# Changing a nanobody against the Salinispora tail terminator

Target, the tail terminator from Salinispora: MNLTDVMRDIAARLATIDDSWSVYPYPPGTVSAPAAVVSYPDTYTYDATYGRGSDELTLTVALVAGRVHDDSTRDQLSTWLAGTGDTSVKAGLEADEGNYTAFDSIHVAGVEFDTTTIGSNTHMVALVEVRIAGQGGQ

Starting nanobody, numbered sequentially along the chain: EVQLVESGGGLVQAGESLRLSCAASGSISSAYMVGWYRQPPGKQREGVAAILIFDYELYAESVKGRFAISKANAKNTVYLQMNSLRPEDTAVYYCKVKRPGREYWGQGTQVTVSS

Predicted starting complex, target first:
């Protein structure tokens, strides 16, 4: 799999799910919240266990929300992270399976929520774990 | 497993500067948050400064303009430059690093600012 093409295909799909967030196909130098960022892969597995000649990778889609006391920000994040719905990250990414050119399958495995409080300001980050499988070397 | 070790604390006069360092035993390039916290005498630990994912910097209002957080991924090190120190900055300063599924704290370094 071509990692750059995988990340771009995921970002392109995310951008069609909900246009209210800025979507980045790779970590930018700076980001404006609210944003969805396709991060570089954590792992790449050659010849994964369940796929003959298939490679597998795991990467994170980071959702960077604004200040959590903003009700619209919390509501937006909730709709993105729901398991279903028109603006669901999981539903949107998985429903387009078979239409991606850079990979064969995609699974949104889970999400880790985190808050960081500095002074009186609390910011929320959601780290969405995405597992991707596609054709390895022939 | 990442271990964090703070250094650069000490006793200084008000108005002076210190630079804190936090050396990590492993790579911090995948961290989505690095930060500095402090615990003043008799108070709860409070956040001072952080670099979130994509170099999004946060500062407590009380240190904004005086303190600067930075990181050097190639050296696995996080820094806190503290300028124009005040007696109220006296605290044990802790480094924190977050990676997916894991967070790490240092043991702390004492900063004492005399008037």
């Amino acid at each position: 799999m071509n990692l750059t093409d995988v990340m771009r295909d995921i970002a392109a799909r995310l951008a069609t799910i909900d246009d209210s967030w800025s979507v980045y196909p790779y970590p930018p130098g700076t980001v404006s919240a609210p944003a969805a960022v396709v991060s570089y892969p954590d792992t790449y597995t050659y010849d994964a266990t369940y796929g003959r000649g298939s490679d597998e990778l795991t990467l994170t889609v980071a959702l960077v929300a604004g200040r959590v006391h903003d009700d619209s920000t919390r509501d937006q994040l909730s709709t993105w992270l729901a398991g279903t719905g028109d603006t669901s990250v999981k539903a949107g990414l998985e429903a387009d399976e078979g239409n991606y050119t850079a990979f064969d399958s995609i699974h949104v495995a889970g999400v880790e929520f985190d808050t960081t409080t500095i002074g009186s300001n609390t910011h929320m980050v959601a780290l969405v774990e995405v597992r991707i499988a596609g054709q390895g070397g022939q | 497993e990442v271990q964090l070790v703070e250094s650069g604390g000490g006793l200084v006069q008000a108005g002076e500067s210190l630079r804190l360092s936090c050396a990590a035993s492993g790579s911090i390039s995948s961290a989505y948050m690095v930060g500095w916290y402090r615990q003043p005498p008799g108070k709860q630990r409070e956040g001072v400064a952080a670099i979130l994912i994509f170099d999004y910097e946060l500062y407590a209002e009380s240190v904004k303009g005086r303190f600067a957080i930075s990181k050097a991924n190639a050296k696995n090190t996080v820094y806190l430059q503290m300028n124009s120190l005040r007696p109220e900055d006296t605290a044990v300063y802790y480094c924190k690093v977050k990676r997916p599924g894991r967070e790490y704290w240092g043991q702390g370094t004492q900063v004492t600012v005399s008037s």

All structures and binding outcomes here were predicted by computer rather than measured.

## L58→N

The starting nanobody served as the first reference. Its CDR2 residue L58, which lay against the target's I118 and H123, was changed to asparagine.

L58→N left the nanobody a weaker predicted binder and was dropped. The mutant could not be placed reliably on the target, but a polar amide probably made a poor partner for nonpolar I118.

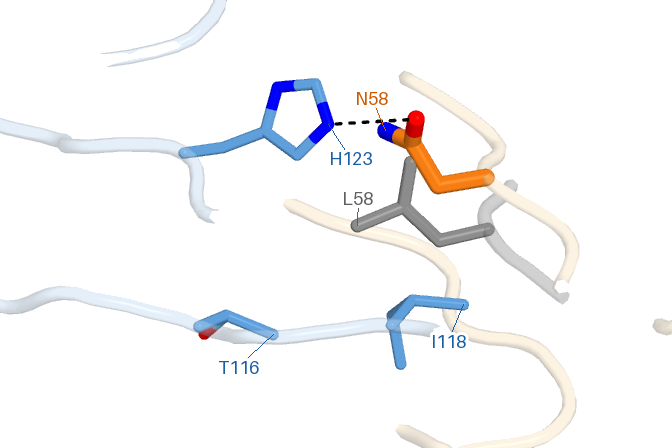
L58→N beside target T116, I118 and H123, with the old side chain gray, the new one orange and target residues blue. Throughout, dashed lines are the polar contacts of just the one model drawn; only those that persist from model to model count as bonds in the text.

## Y32→F

In CDR1, Y32 rested on the target's D114 and L127. Phenylalanine removed only its hydroxyl.

The predicted effect was neither stronger nor weaker binding, so Y32 stayed. F32 touched the same residues, suggesting that the ring mattered more than the hydroxyl in this reference.

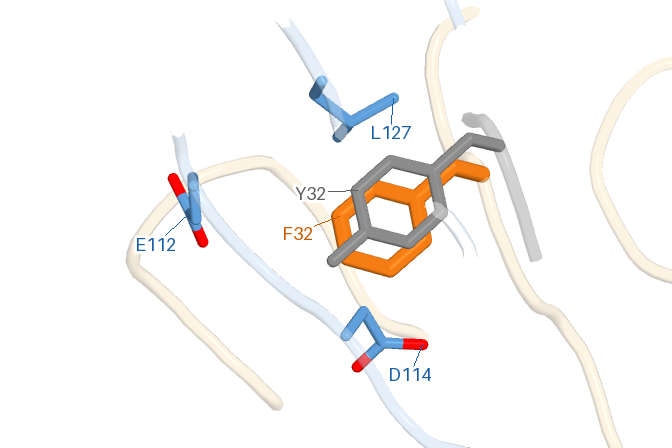
Y32→F with target E112, D114 and L127.

## L58→R/P100→E/G101→A

This mutant replaced L58, the partner of target I118 and H123, and two CDR3 residues. P100 grazed target E112 and L127, while the G101 backbone hydrogen-bonded to E112.

With these changes, predicted binding went down sharply, and the reference stood. No trustworthy complex emerged, and the loss could not be assigned to any single change.

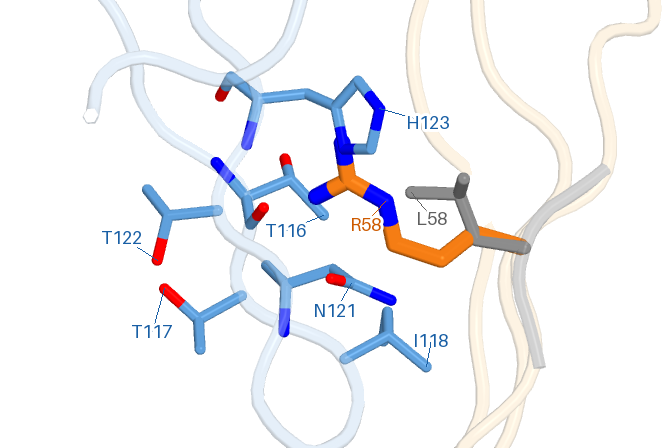
L58→R, laid onto the reference's pose near target T116, I118 and H123.

## L58→F

Phenylalanine put an aromatic ring where binder L58 met the target's I118 and H123.

L58→F left an about equally good binder in the prediction and was not kept. F58 retained both partners, and binder D55 gained a hydrogen bond to target T30. The site apparently tolerated a larger nonpolar group without rewarding it.

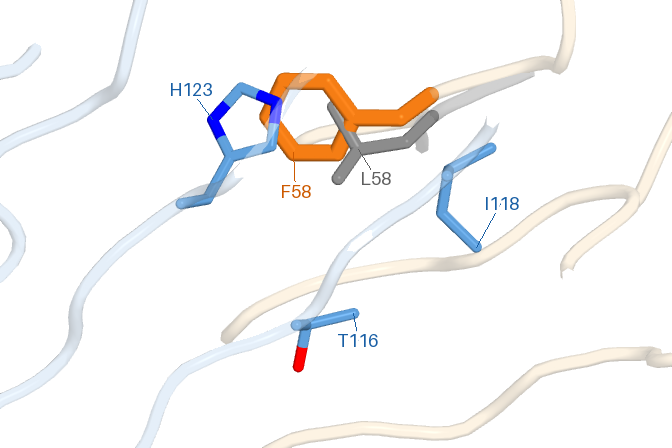
L58→F with target T116, I118 and H123.

## I53→Y

I53 in CDR2, which only brushed the target's V31, A62 and V64, became tyrosine.

The expected effect was stronger binding, and this mutant became the reference. Y53 lay against target P27 and V37 and hydrogen-bonded to S39. Binder Y32 also reached target V125, and binder D55 reached target G29. The longer side chain probably filled space that isoleucine had left open.

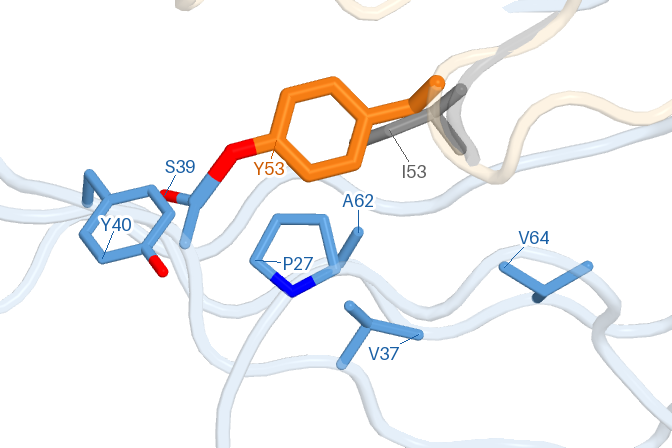
I53→Y among target P27, V37, S39, A62 and V64.

## Y32→E

Binder Y32 now hydrogen-bonded to target D114 and leaned on D114, V125 and L127. It was changed to glutamate.

Computed binding went down, so tyrosine remained. E32 placed a negative charge near D114, and binder K98 lost its hydrogen bond to the target's T115 backbone. Charge repulsion and the missing ring were the likely costs.

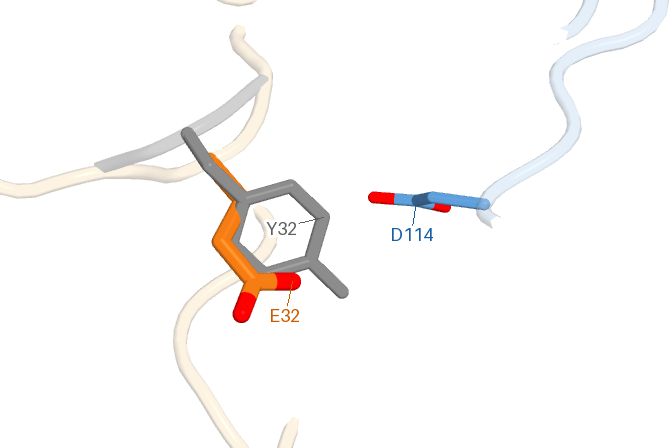
Y32→E near target D114, with the old binder laid onto the new pose.

## L52→F/F54→L/Y56→L

Three CDR2 residues changed together. L52 had touched target T116 and H123, F54 had covered target V31, V37, A62 and V64, and Y56 had rested on H123.

The changes left a weaker modelled binder and were discarded. F52 added target V125, but L54 moved to target P27 and P28, and L56 hardly reached H123. Poorer packing at 54 or 56 may have been responsible, though neither change was isolated.

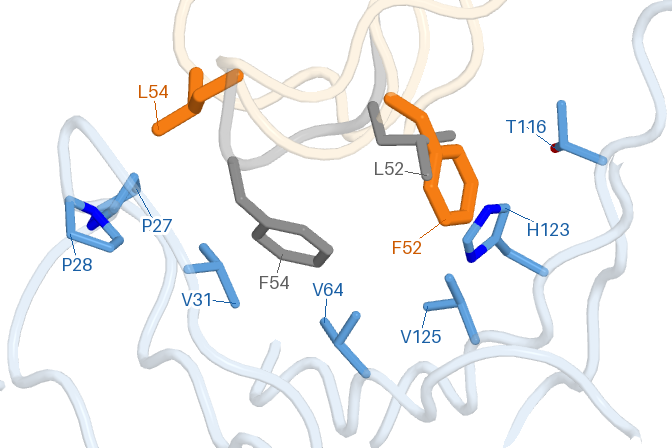
F54→L and L52→F with target P27, P28, V31, V64, T116, H123 and V125.

## L58→Y

Binder L58, still against target I118 and H123, was changed to tyrosine.

The predicted effect was much weaker binding, and leucine stayed. No dependable structure showed why. Since phenylalanine had been tolerated, albeit in the earlier reference, the polar hydroxyl was a plausible cause.

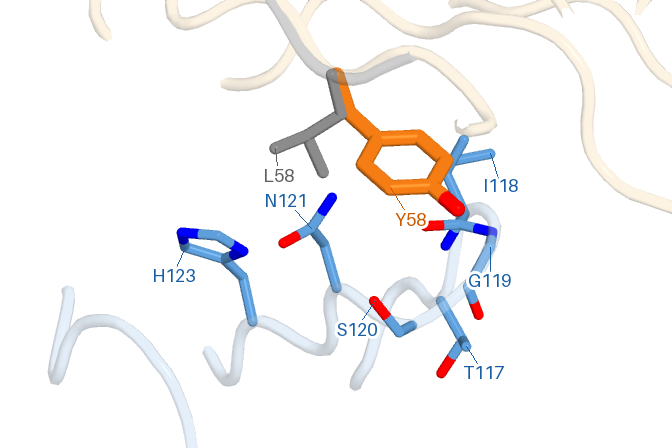
L58→Y, laid onto the reference's pose near target I118, G119, N121 and H123.

## Y59→A

Y59 in CDR2 made only glancing contact with target I118 and N121. Alanine removed its ring.

Modelled binding stayed about level, and the reference was unchanged. A59 still grazed I118, so the ring seemed to have contributed little.

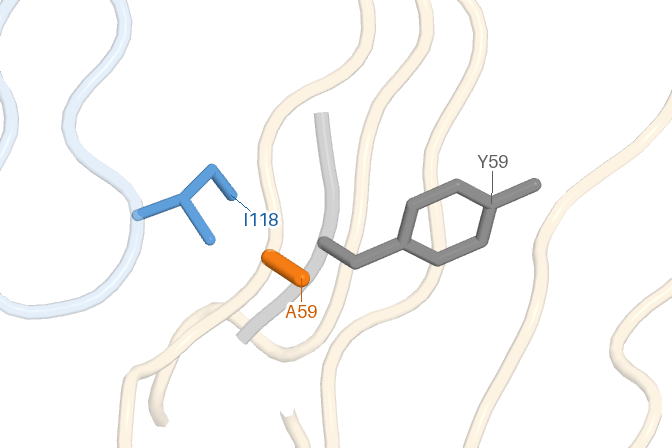
Y59→A beside target I118.

## K98→R

K98 in CDR3 formed a salt bridge with target D114 and hydrogen-bonded to T116 and the T115 backbone. Arginine offered the same charge in a different shape.

K98→R left a weaker predicted binder and was dropped. R98 held D114 and T115 but lost the T116 bond. Binder Y32 lost its bond to D114 and its contact with target V125, and binder M33 came off T116. The broader guanidinium group probably fitted this cluster less well.

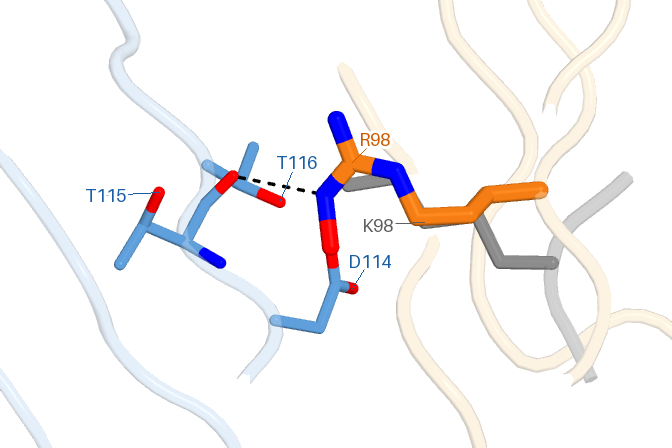
K98→R with target D114, T115 and T116.

## Y56→R

Binder Y56, which lay against target H123, became arginine.

The expected effect was far weaker binding, so Y56 remained. The mutant's placement was too uncertain to read contacts from. Losing the ring and bringing a positive charge near target R67 could both have hurt.

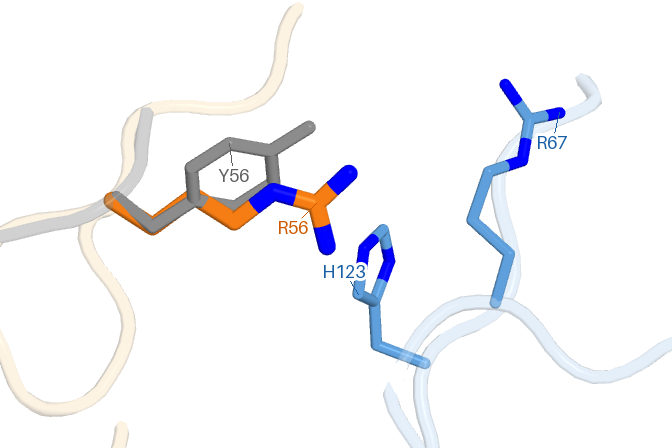
Y56→R, laid onto the reference's pose beside target R67 and H123.

## F54→G

Binder F54 covered the nonpolar patch of target V31, V37, A62 and V64. Glycine removed the side chain entirely.

Predicted binding went up, making this the new reference. G54 formed a backbone-to-backbone hydrogen bond with V31, as did binder D55, and binder Y53 now covered the patch. Glycine probably let the loop approach the target's backbone while the neighbouring ring took over the packing.

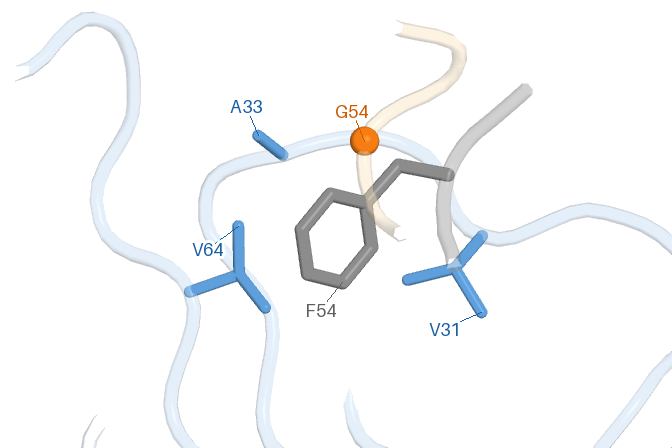
F54→G near target V31, A33 and V64, with the old binder laid onto the new pose.

## G54→I/Y59→N/K98→R

Before these changes, binder G54 bonded to target V31, Y59 skimmed target I118 and N121, and K98 engaged target D114, T115 and T116.

The combination left a far weaker computed binder and was rejected. I54 touched target P27 without the V31 bond, N59 stayed peripheral, and R98 kept the salt bridge but neither hydrogen bond. Arginine had already hurt alone, and losing the backbone pairing may have added to the cost.

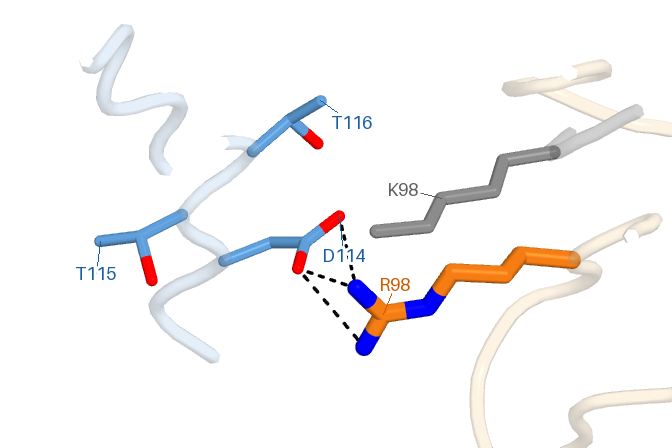
K98→R in this mutant, with target D114, T115 and T116.

## S30→G

S30 in CDR1, which touched target P27, was trimmed to glycine.

The predicted effect was essentially unchanged binding, and serine stayed. G30 scarcely reached P27, suggesting that this small contact carried little weight.

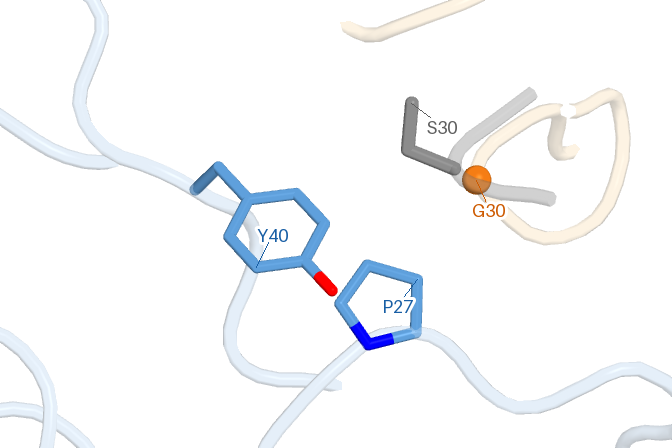
S30→G with target P27 and Y40.

## Y53→I/D55→N/Y56→F

Binder Y53 covered the nonpolar patch, and its backbone hydrogen-bonded to target H123. D55 paired with the target's V31 backbone, and Y56 lay against target G66, R67 and H123.

With all three replaced, modelled binding went down, and the reference held. I53 kept only target V37 and A62, N55 bonded to the target's G29 backbone instead, and F56 met target V31, A33, V64 and H123. The rearranged contacts apparently did not repay those lost.

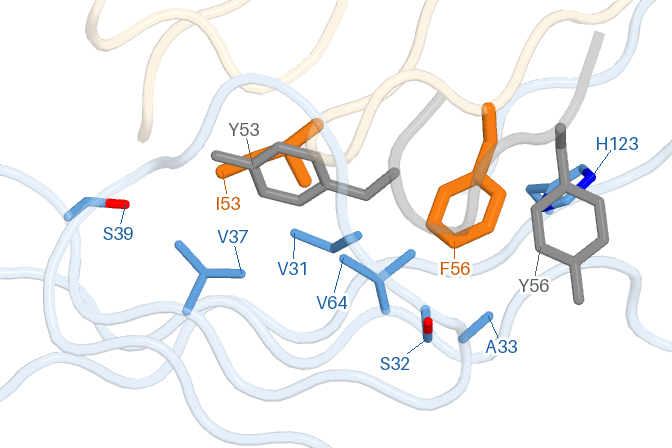
Y53→I and Y56→F with target V31, A33, V37, V64 and H123.

## Y32→F/A50→L/Y56→W

This mutant removed the hydroxyl of binder Y32, a residue hydrogen-bonded to target D114. It also enlarged A50, which touched target I118, and Y56, which touched target G66, R67 and H123.

The changes left a much weaker predicted binder and were dropped. No reliable complex was available to explain this, although crowding at 50 or 56 was possible.

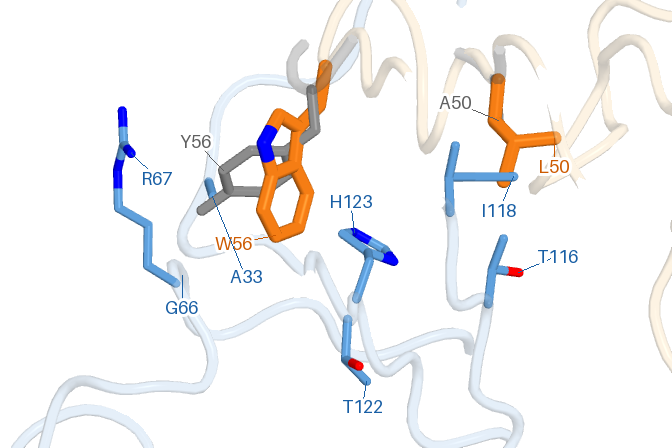
Y56→W and A50→L, laid onto the reference's pose near target G66, R67, I118 and H123.

## Y53→L

Leucine replaced binder Y53, which sat on target V31, V37, A62 and V64.

The expected effect was weaker binding, so tyrosine was retained. L53 touched the same patch but lacked the backbone bond to target H123, and binder K98 lost its bond to target T116. The ring may have seated the loop in a way that aliphatic side chains could not.

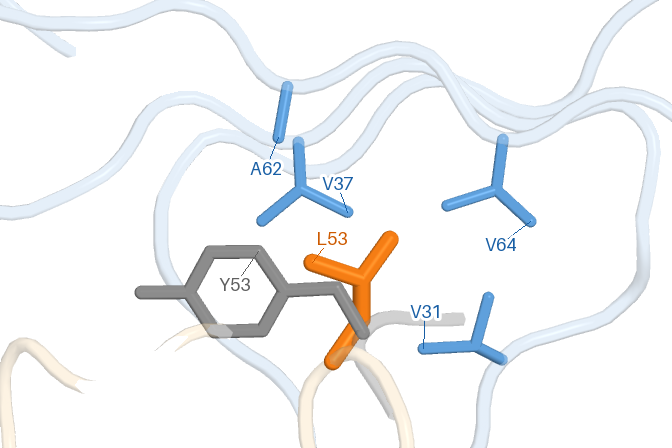
Y53→L near target V31, V37, A62 and V64, with the old binder laid onto the new pose.

## L52→V/Y59→W/G101→E

Binder L52 touched target T116 and H123, Y59 grazed target I118 and N121, and G101 had no consistent partner in this reference.

With these changes, predicted binding went up, and all three were kept. V52 retained only H123, while binder L58 picked up T116. W59 remained peripheral, and E101 lay against target D42 despite their like charges. The contacts did not explain the gain, and no single change could be credited.

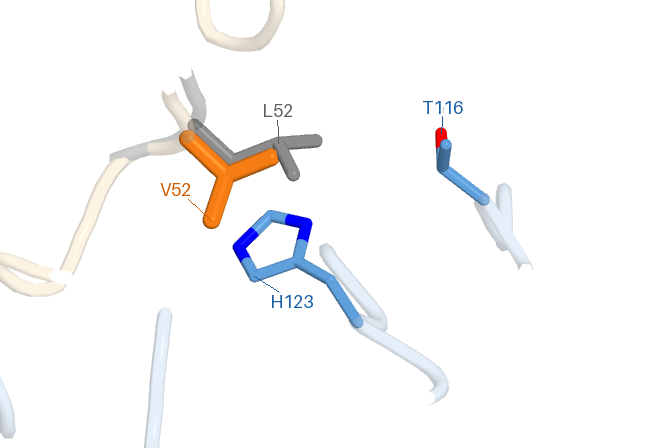
L52→V with target T116 and H123.

## What the predictions favored

The best design carried L52→V/I53→Y/F54→G/Y59→W/G101→E. It was predicted to bind far better than the start, with a confidently modelled interface.

Final nanobody: EVQLVESGGGLVQAGESLRLSCAASGSISSAYMVGWYRQPPGKQREGVAAIVYGDYELWAESVKGRFAISKANAKNTVYLQMNSLRPEDTAVYYCKVKRPEREYWGQGTQVTVSS

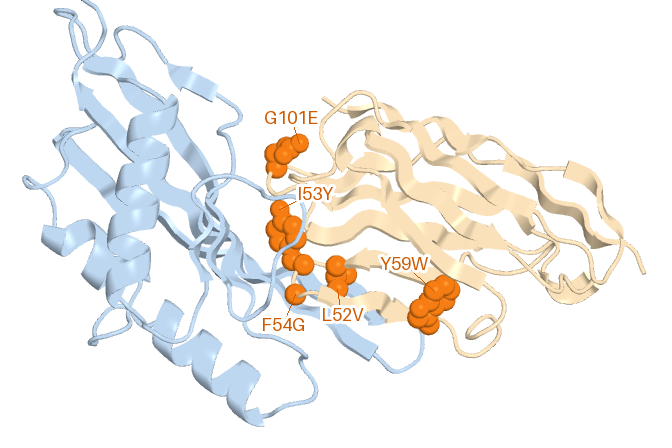
The whole final complex, with the target pale blue, the binder pale orange and side chains that differ from the start as orange spheres.

In CDR2, the predictions favored tyrosine at 53 over the target's V31, V37 and V64, with glycine at 54 allowing backbone pairing to V31. They also favored keeping tyrosine at 56 against target R67 and H123, and a nonpolar leucine or phenylalanine at 58 against target I118. Around target D114, they favored an aromatic ring at binder position 32 and lysine at 98, which also bonded to target T115 and T116. Binder positions 30 and 59 were tolerant, while V52, W59 and E101 were supported only as a set.

The predictions argued against an acid at binder position 32, aliphatic side chains at 53, arginine at 56 or 98, and polar groups at 58.